Mutating a minibinder against a bacterial Rrf2 family transcriptional regulator

Target, the Rrf2 family regulator: MQIRRETDYAIRCVCYLCGKKDGTVAMVDEISGAMNIPRSFAAKILQKLVRAGIVASHQGAKGGFRIVREPASITLFDVVTVIEGPFALNTCMESSEACGMSAQCMVHPFWFKIRAGVEKLFKELTFDQFIGE

Starting binder: SDKLFSEALKLVKEGYEKFKGNEFMQRVVSAAYALVYIAMMSEKGKIKISKKNRDKLLERAIKMLKSFQEIVEELESS

Predicted starting complex, target first:
Amino acid sequence: MQIRRETDYAIRCVCYLCGKKDGTVAMVDEISGAMNIPRSFAAKILQKLVRAGIVASHQGAKGGFRIVREPASITLFDVVTVIEGPFALNTCMESSEACGMSAQCMVHPFWFKIRAGVEKLFKELTFDQFIGE
Amino acid sequence: SDKLFSEALKLVKEGYEKFKGNEFMQRVVSAAYALVYIAMMSEKGKIKISKKNRDKLLERAIKMLKSFQEIVEELESS
Repeated sequence: MQIRRETDYAIRCVCYLCGKKDGTVAMVDEISGAMNIPRSFAAKILQKLVRAGIVASHQGAKGGFRIVREPASITLFDVVTVIEGPFALNTCMESSEACGMSAQCMVHPFWFKIRAGVEKLFKELTFDQFIGE
Repeated sequence: SDKLFSEALKLVKEGYEKFKGNEFMQRVVSAAYALVYIAMMSEKGKIKISKKNRDKLLERAIKMLKSFQEIVEELESS
């Protein structure tokens, strides 16, 4: 089964880091081992999360990664779009004319509505919901 | 509980089969699976999450997966 494992792995990385107290730094090997993520995928994903401003990297002997946003401010949508790119930026995002695939426009309105519904659900889920009280 | 895990995993498997060949929905199902996976790690003692929050996580994954199926079915019938 071909699945987009990067999205799955990214959600795991963010959840793990949000669960650490006071934004404690975690090395790639710690995240990879705890969440059963291949190390090369974890490293690549963490760099993407750094570029997006969700995670910060730290240099040195006690280096690694830590969450830099409040878990309540990080949505599932934020993390998914880091990996997949702009969620609503499919070829039809600007207008129907900007789609450029006229033969597929009848199929696209159906999937456009599904994407919008999924986007709404992803925006409602924040990462504070996974950490302890 | 074992019932929440069984239901969540069943819905994940059904989602992957139903949306076979649809990359977007495969990613959506994988996002829901990540939530189930985190709950499994908590139950195995690898991650410290309370039982209450673990059950909430599973319930949210189940709701998401059922909502995805309902959205598609509603639009396919129109």

All structures and outcomes below were computed, and none was confirmed by experiment.

1. The first candidate was Leu57Lys, in binder helix 3, where leucine lay against target Phe130. Predictions suggested a less potent binder than the starting design, which remained the working design. No reliable bound arrangement emerged, perhaps because a charged group was costly to bury against an aromatic ring.

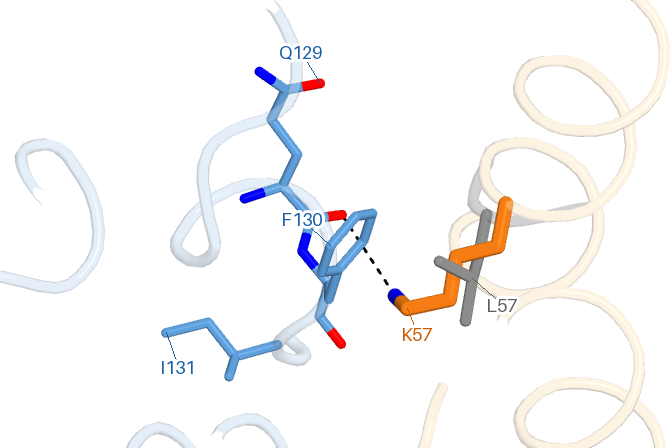
Leu57Lys with target Gln129, Phe130 and Ile131, the old side chain in gray, the new in orange and target residues in blue. Each close-up shows one of several predicted models, with close polar atoms joined by dashes; the description keeps to bonds found in a majority of the models.

2. Lys56Glu reversed the charge of a helix 3 residue with no consistent target contact. The predicted call was essentially unchanged binding, and the mutation was set aside. Glutamate only grazed target Gln129, so neither side chain seemed to contribute much.

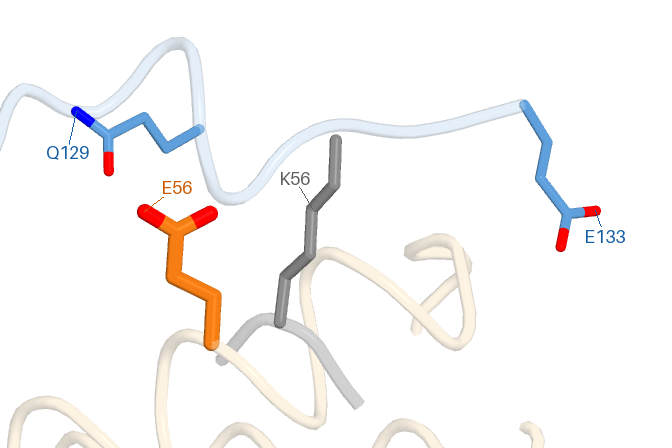
Lys56Glu with target Gln129 and Glu133.

3. Met25His+Leu57Arg replaced a helix 2 methionine resting on target Trp111 and Ile114, along with the leucine on target Phe130. According to the model, the pair decreased binding, and it was dropped. The binder could not be placed reliably. Both mutations made hydrophobic contacts polar, and either could have been responsible.

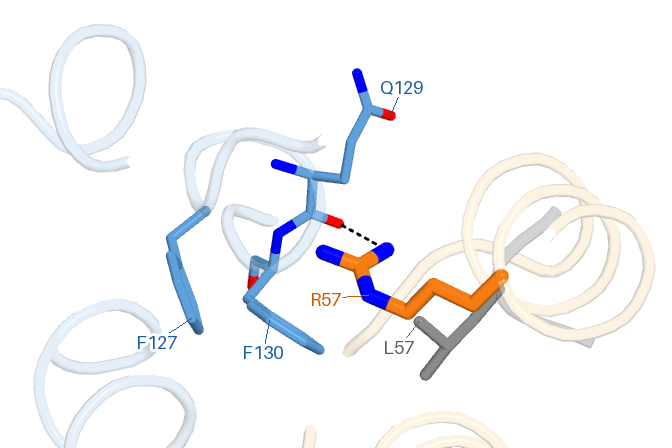
Leu57Arg with target Phe127, Gln129 and Phe130.

4. Arg60Lys changed a helix 3 arginine that hydrogen-bonded to target Gln129. The candidate was predicted to bind about as potently as the working design and was not kept. Lysine leaned on target Leu125 instead, while binder Met41 met target Met35, possibly offsetting the lost bond.

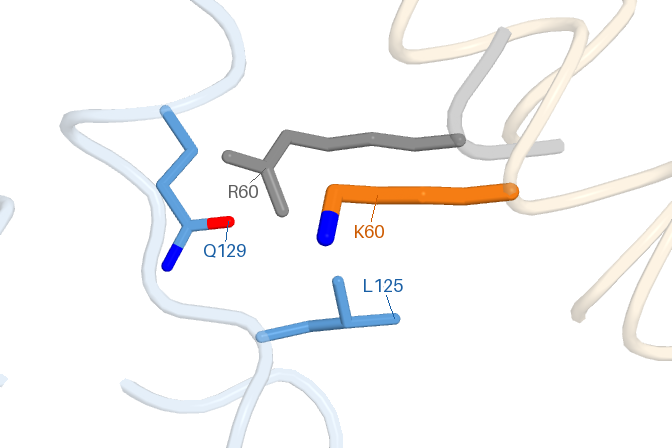
Arg60Lys with target Leu125 and Gln129.

5. Arg60Met+Leu75Arg altered that same arginine and, farther along helix 3, a leucine touching target Phe110. The computed verdict was greatly reduced binding, and both were discarded. No dependable complex emerged. Placing a charge against the phenylalanine was a plausible cause, though the mutations were not tested separately.

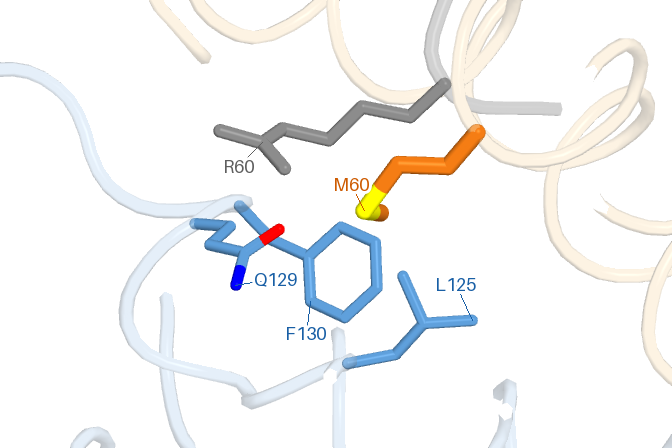
Arg60Met with target Leu125, Gln129 and Phe130.

6. Phe24Ala+Leu75Val shrank a helix 2 residue lying on target Phe87 and Arg115, and the leucine on target Phe110. Modelled binding increased greatly, and this became the working design. Ala24 made no lasting contact, whereas Val75 nestled against target Phe110, Lys113 and Ile114. Binder Ile38, Asn53 and Arg60 gained packing against target Arg12, Ile131 and Phe130, respectively. Less bulk may have let the helices settle more closely, but neither mutation could be credited alone.

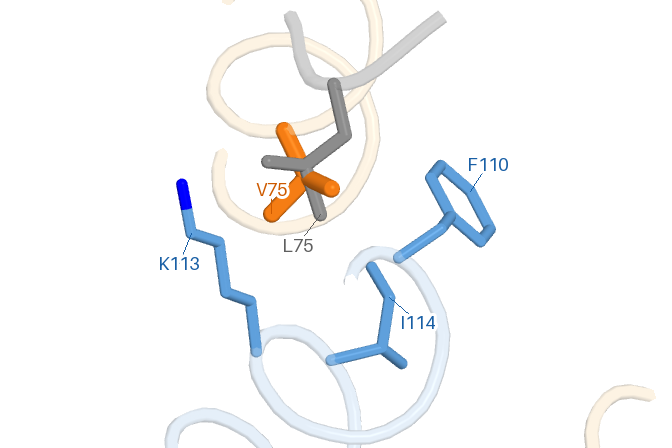
Leu75Val with target Phe110, Lys113 and Ile114.

7. Arg27Ile+Lys56Arg replaced a helix 2 arginine salt-bridged to target Glu84, and a lysine now brushing target Gln129, Phe130, Gly132 and Glu133. The pair was predicted to make binding more potent and was carried forward. Ile27 touched target Arg4, Glu84, Leu89 and Phe122, while Arg56 lay against target Gln129 and hydrogen-bonded to its backbone. Broader nonpolar packing, the new bond or both may have outweighed the salt bridge.

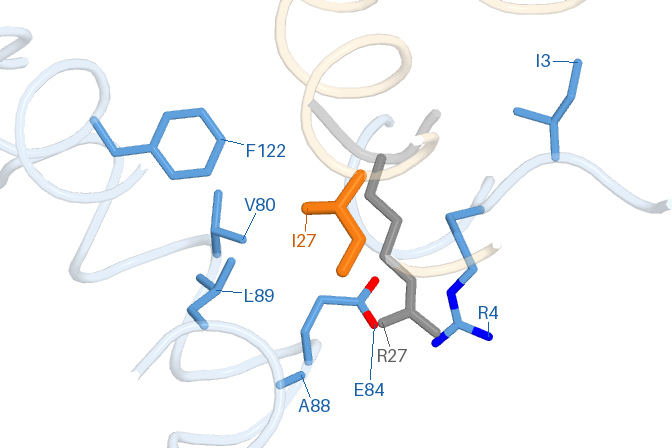
Arg27Ile with target residues including Arg4, Glu84, Leu89 and Phe122.

8. Arg60Glu+Ser67Asp put two acids on helix 3, where arginine touched target Leu125 and Phe130 and serine touched target Leu121. The prediction was reduced binding, so the working design stood. Those contacts persisted, and binder Tyr16 reached target Met1, leaving the decline unexplained by contacts alone. Shielding carboxylates from water beside hydrophobic residues may have been costly.

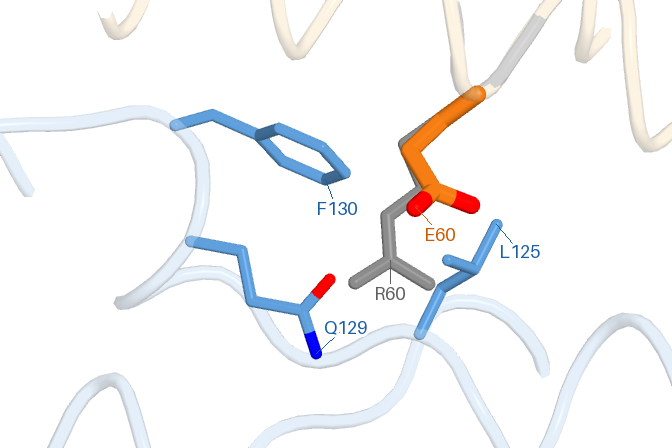
Arg60Glu with target Leu125, Gln129 and Phe130.

9. Lys20Gln neutralized a binder loop residue that had no regular partner on the target. In the model, binding was largely unaffected, and the mutation was not retained. Glutamine found no partner either. Binder Ser30 and Tyr33 lost contact with target Arg4 and Asp8, respectively, apparently at little cost.

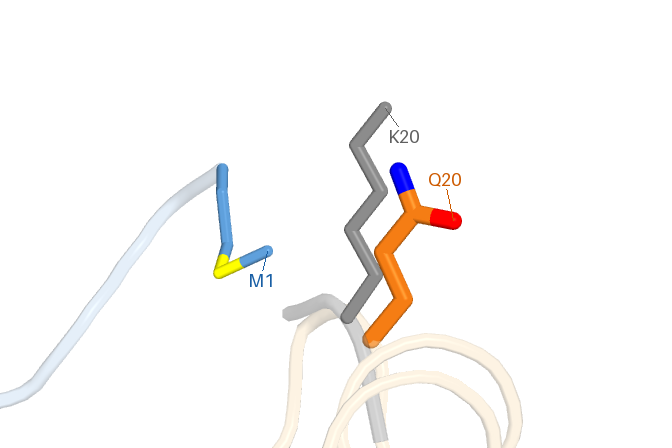
Lys20Gln with target Met1.

10. Arg56Glu exchanged the helix 3 arginine bonded to the backbone of target Gln129. The candidate was expected to bind less potently than the working design, so arginine stayed. Glutamate held no stable contact, and binder Ile38, Ile47 and Asn53 each lost some packing. A carboxylate cannot donate a hydrogen bond to a backbone carbonyl. That may explain why glutamate was harmless in place of the unengaged lysine earlier, yet costly here.

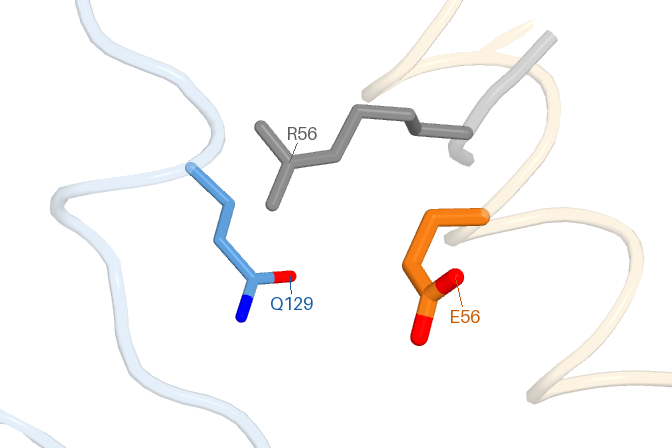
Arg56Glu with target Gln129.

11. Asn22Asp added a charge at a binder loop position that skimmed target Trp111. The predicted call was no real change in binding, and asparagine was kept. Aspartate had no persistent contact, while binder Gln26 and Ile38 picked up target Ile3 and Met35, respectively. The position appeared peripheral.

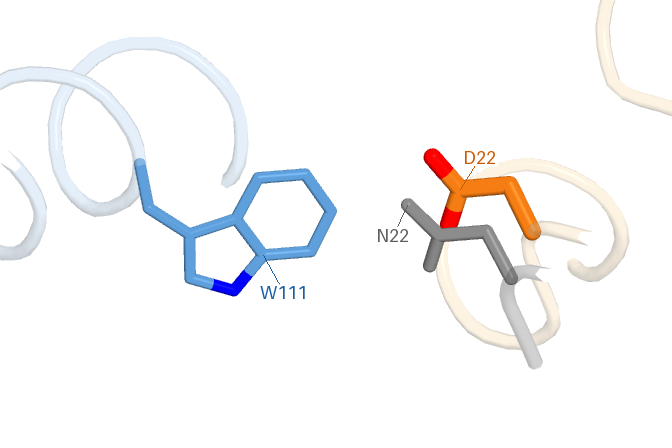
Asn22Asp with target Trp111.

12. Arg60Asn shortened the helix 3 side chain lying across target Leu125 and Phe130. According to the model, binding increased, and the mutation joined the working design. Asparagine retained the Phe130 contact and hydrogen-bonded to the backbone of target Gln129. Binder Tyr37, Ile38 and Ile47 gained target Asn36, Met35 and Ala34, respectively, although some other packing lapsed. A short, neutral amide may have suited this backbone better than long arginine or lysine.

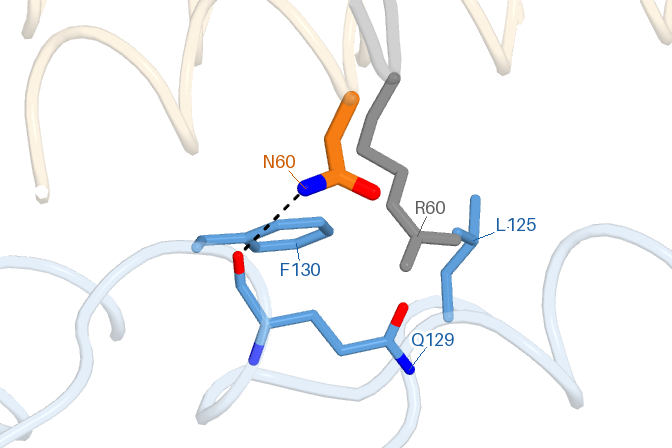
Arg60Asn with target Leu125, Gln129 and Phe130.

13. Arg56Leu+Ile71Val changed two helix 3 residues, the arginine then resting on target Gln129 and Phe130 and the isoleucine on target Ile114 and Gly117. Predictions indicated a far less potent binder, and the pair was rejected. Leu56 merely brushed Gln129, and Val71 kept only Ile114. Among other losses, binder Met25 parted from target Ile114 and binder Leu57 from target Ile131. Shorter reach at either site may have loosened the interface.

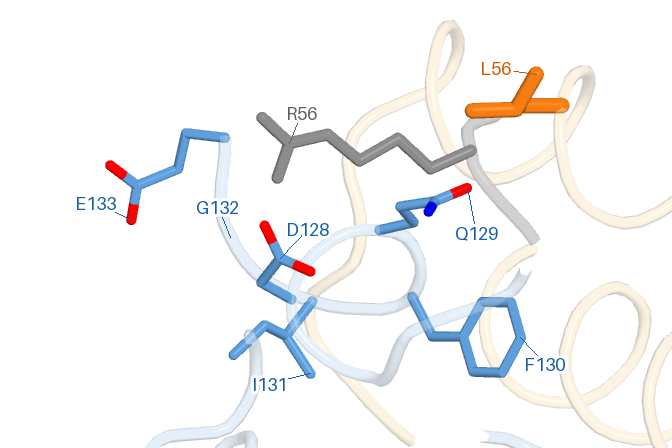
Arg56Leu with the target stretch from Asp128 to Glu133.

14. Asn53Thr+Leu57Val introduced two beta-branched residues into helix 3. The asparagine had touched target Ile131 and bonded to the backbone of target Gly132, while the leucine covered target Phe130 and Ile131. The computed result was reduced binding, and neither was adopted. Thr53 touched both its partners without the bond, Val57 reached only Phe130, and binder Asn60 lost its backbone bond, though binder Arg56 gained one. Reduced reach or the poorer helix-forming tendency of these residues could have contributed.

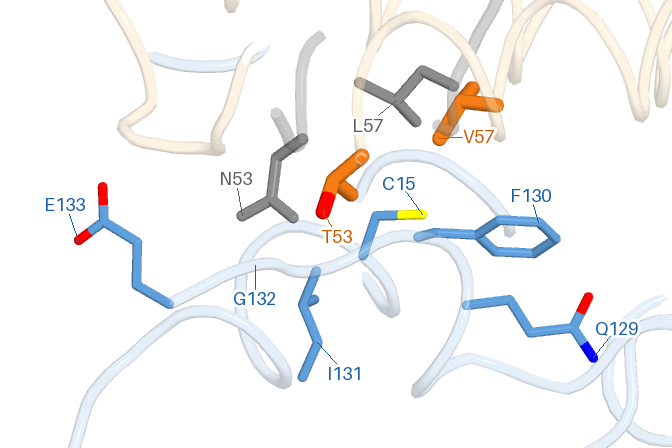
Asn53Thr+Leu57Val with target Cys15 and Gln129 through Glu133.

15. Tyr37Leu replaced a helix 2 tyrosine that lay against target Arg12 and Asn36 and hydrogen-bonded to the latter. Modelled binding decreased sharply, so tyrosine remained. Leucine made only glancing contact with target Asp8 and Arg12. It offered neither a flat ring for the arginine nor a hydroxyl for the asparagine, which probably explained the large effect.

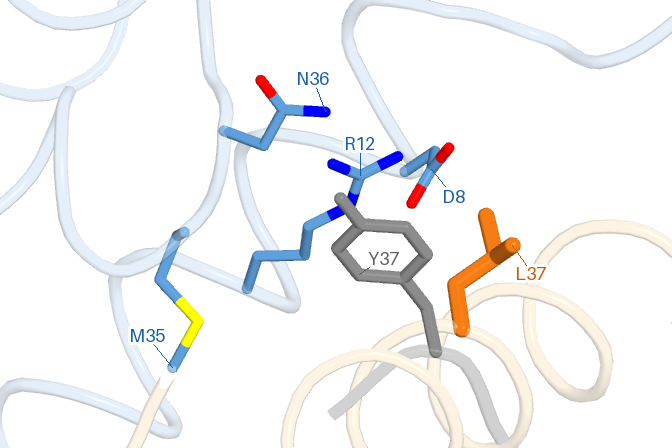
Tyr37Leu with target Asp8, Arg12, Met35 and Asn36.

16. Ile27Tyr+Ser30Asp altered helix 2, where isoleucine now sat against target Glu84 and Phe87 and serine lightly touched target Arg4 and Asp8. The pair was predicted to bind less potently than the working design and was left out. Tyr27 only skimmed target Thr7, Glu84 and Ala88, and Asp30 grazed target Gln2 and Asp8. The ring may have fitted poorly, or the new acid may have repelled target Asp8.

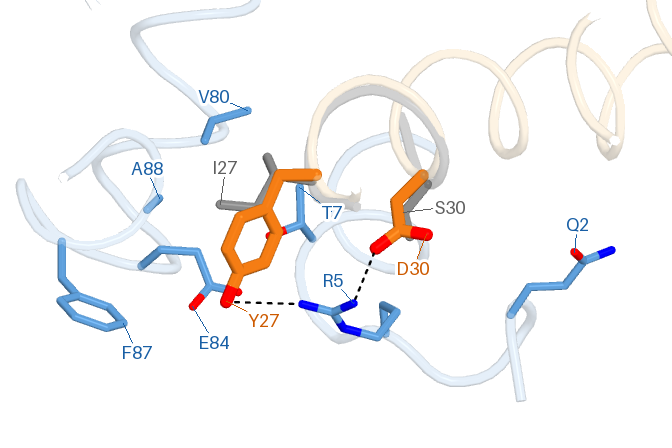
Ile27Tyr+Ser30Asp with target residues including Gln2, Thr7, Glu84, Phe87 and Ala88.

The best design overall carried Phe24Ala+Arg27Ile+Lys56Arg+Arg60Asn+Leu75Val. It was predicted to bind far better than the starting binder, with a confidently modelled interface.

Final binder: SDKLFSEALKLVKEGYEKFKGNEAMQIVVSAAYALVYIAMMSEKGKIKISKKNRDRLLENAIKMLKSFQEIVEEVESS

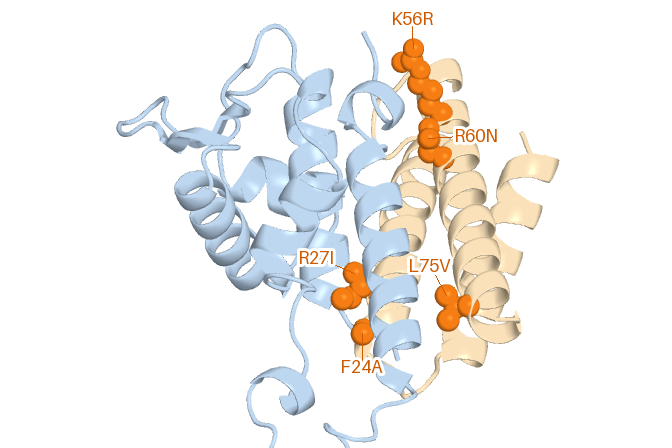
The final complex, with the target pale blue, the binder pale orange and side chains that differ from the start as orange spheres.

For this target, the predictions favored a largely hydrophobic face across binder helices 2 and 3. Binder Met25, Val28, Met64, Phe68, Ile71 and Val75 lined the target helix spanning Phe110 to Phe122, while binder Leu35 and Leu57 covered target Phe130. Binder Ile38 and Ile47 met target Met35. A small residue at position 24, valine at 75 and isoleucine at 27 were favored, although each arrived as part of a pair.

Around that face, the predictions favored specific hydrogen-bonding side chains: tyrosine at 37 for target Arg12 and Asn36, and asparagine at 60 and arginine at 56 for target Gln129 and Phe130. Single mutations supported all three, whereas asparagine at 53, bonded to the backbone of target Gly132, was tested only in a pair.

The predictions argued against lysine at 57, glutamate in place of Arg56 and leucine at 37. Paired mutations also suggested avoiding new charges beside the target's hydrophobic residues, a bulky ring at 27, an acid at 30, and shorter side chains at 57 or 71.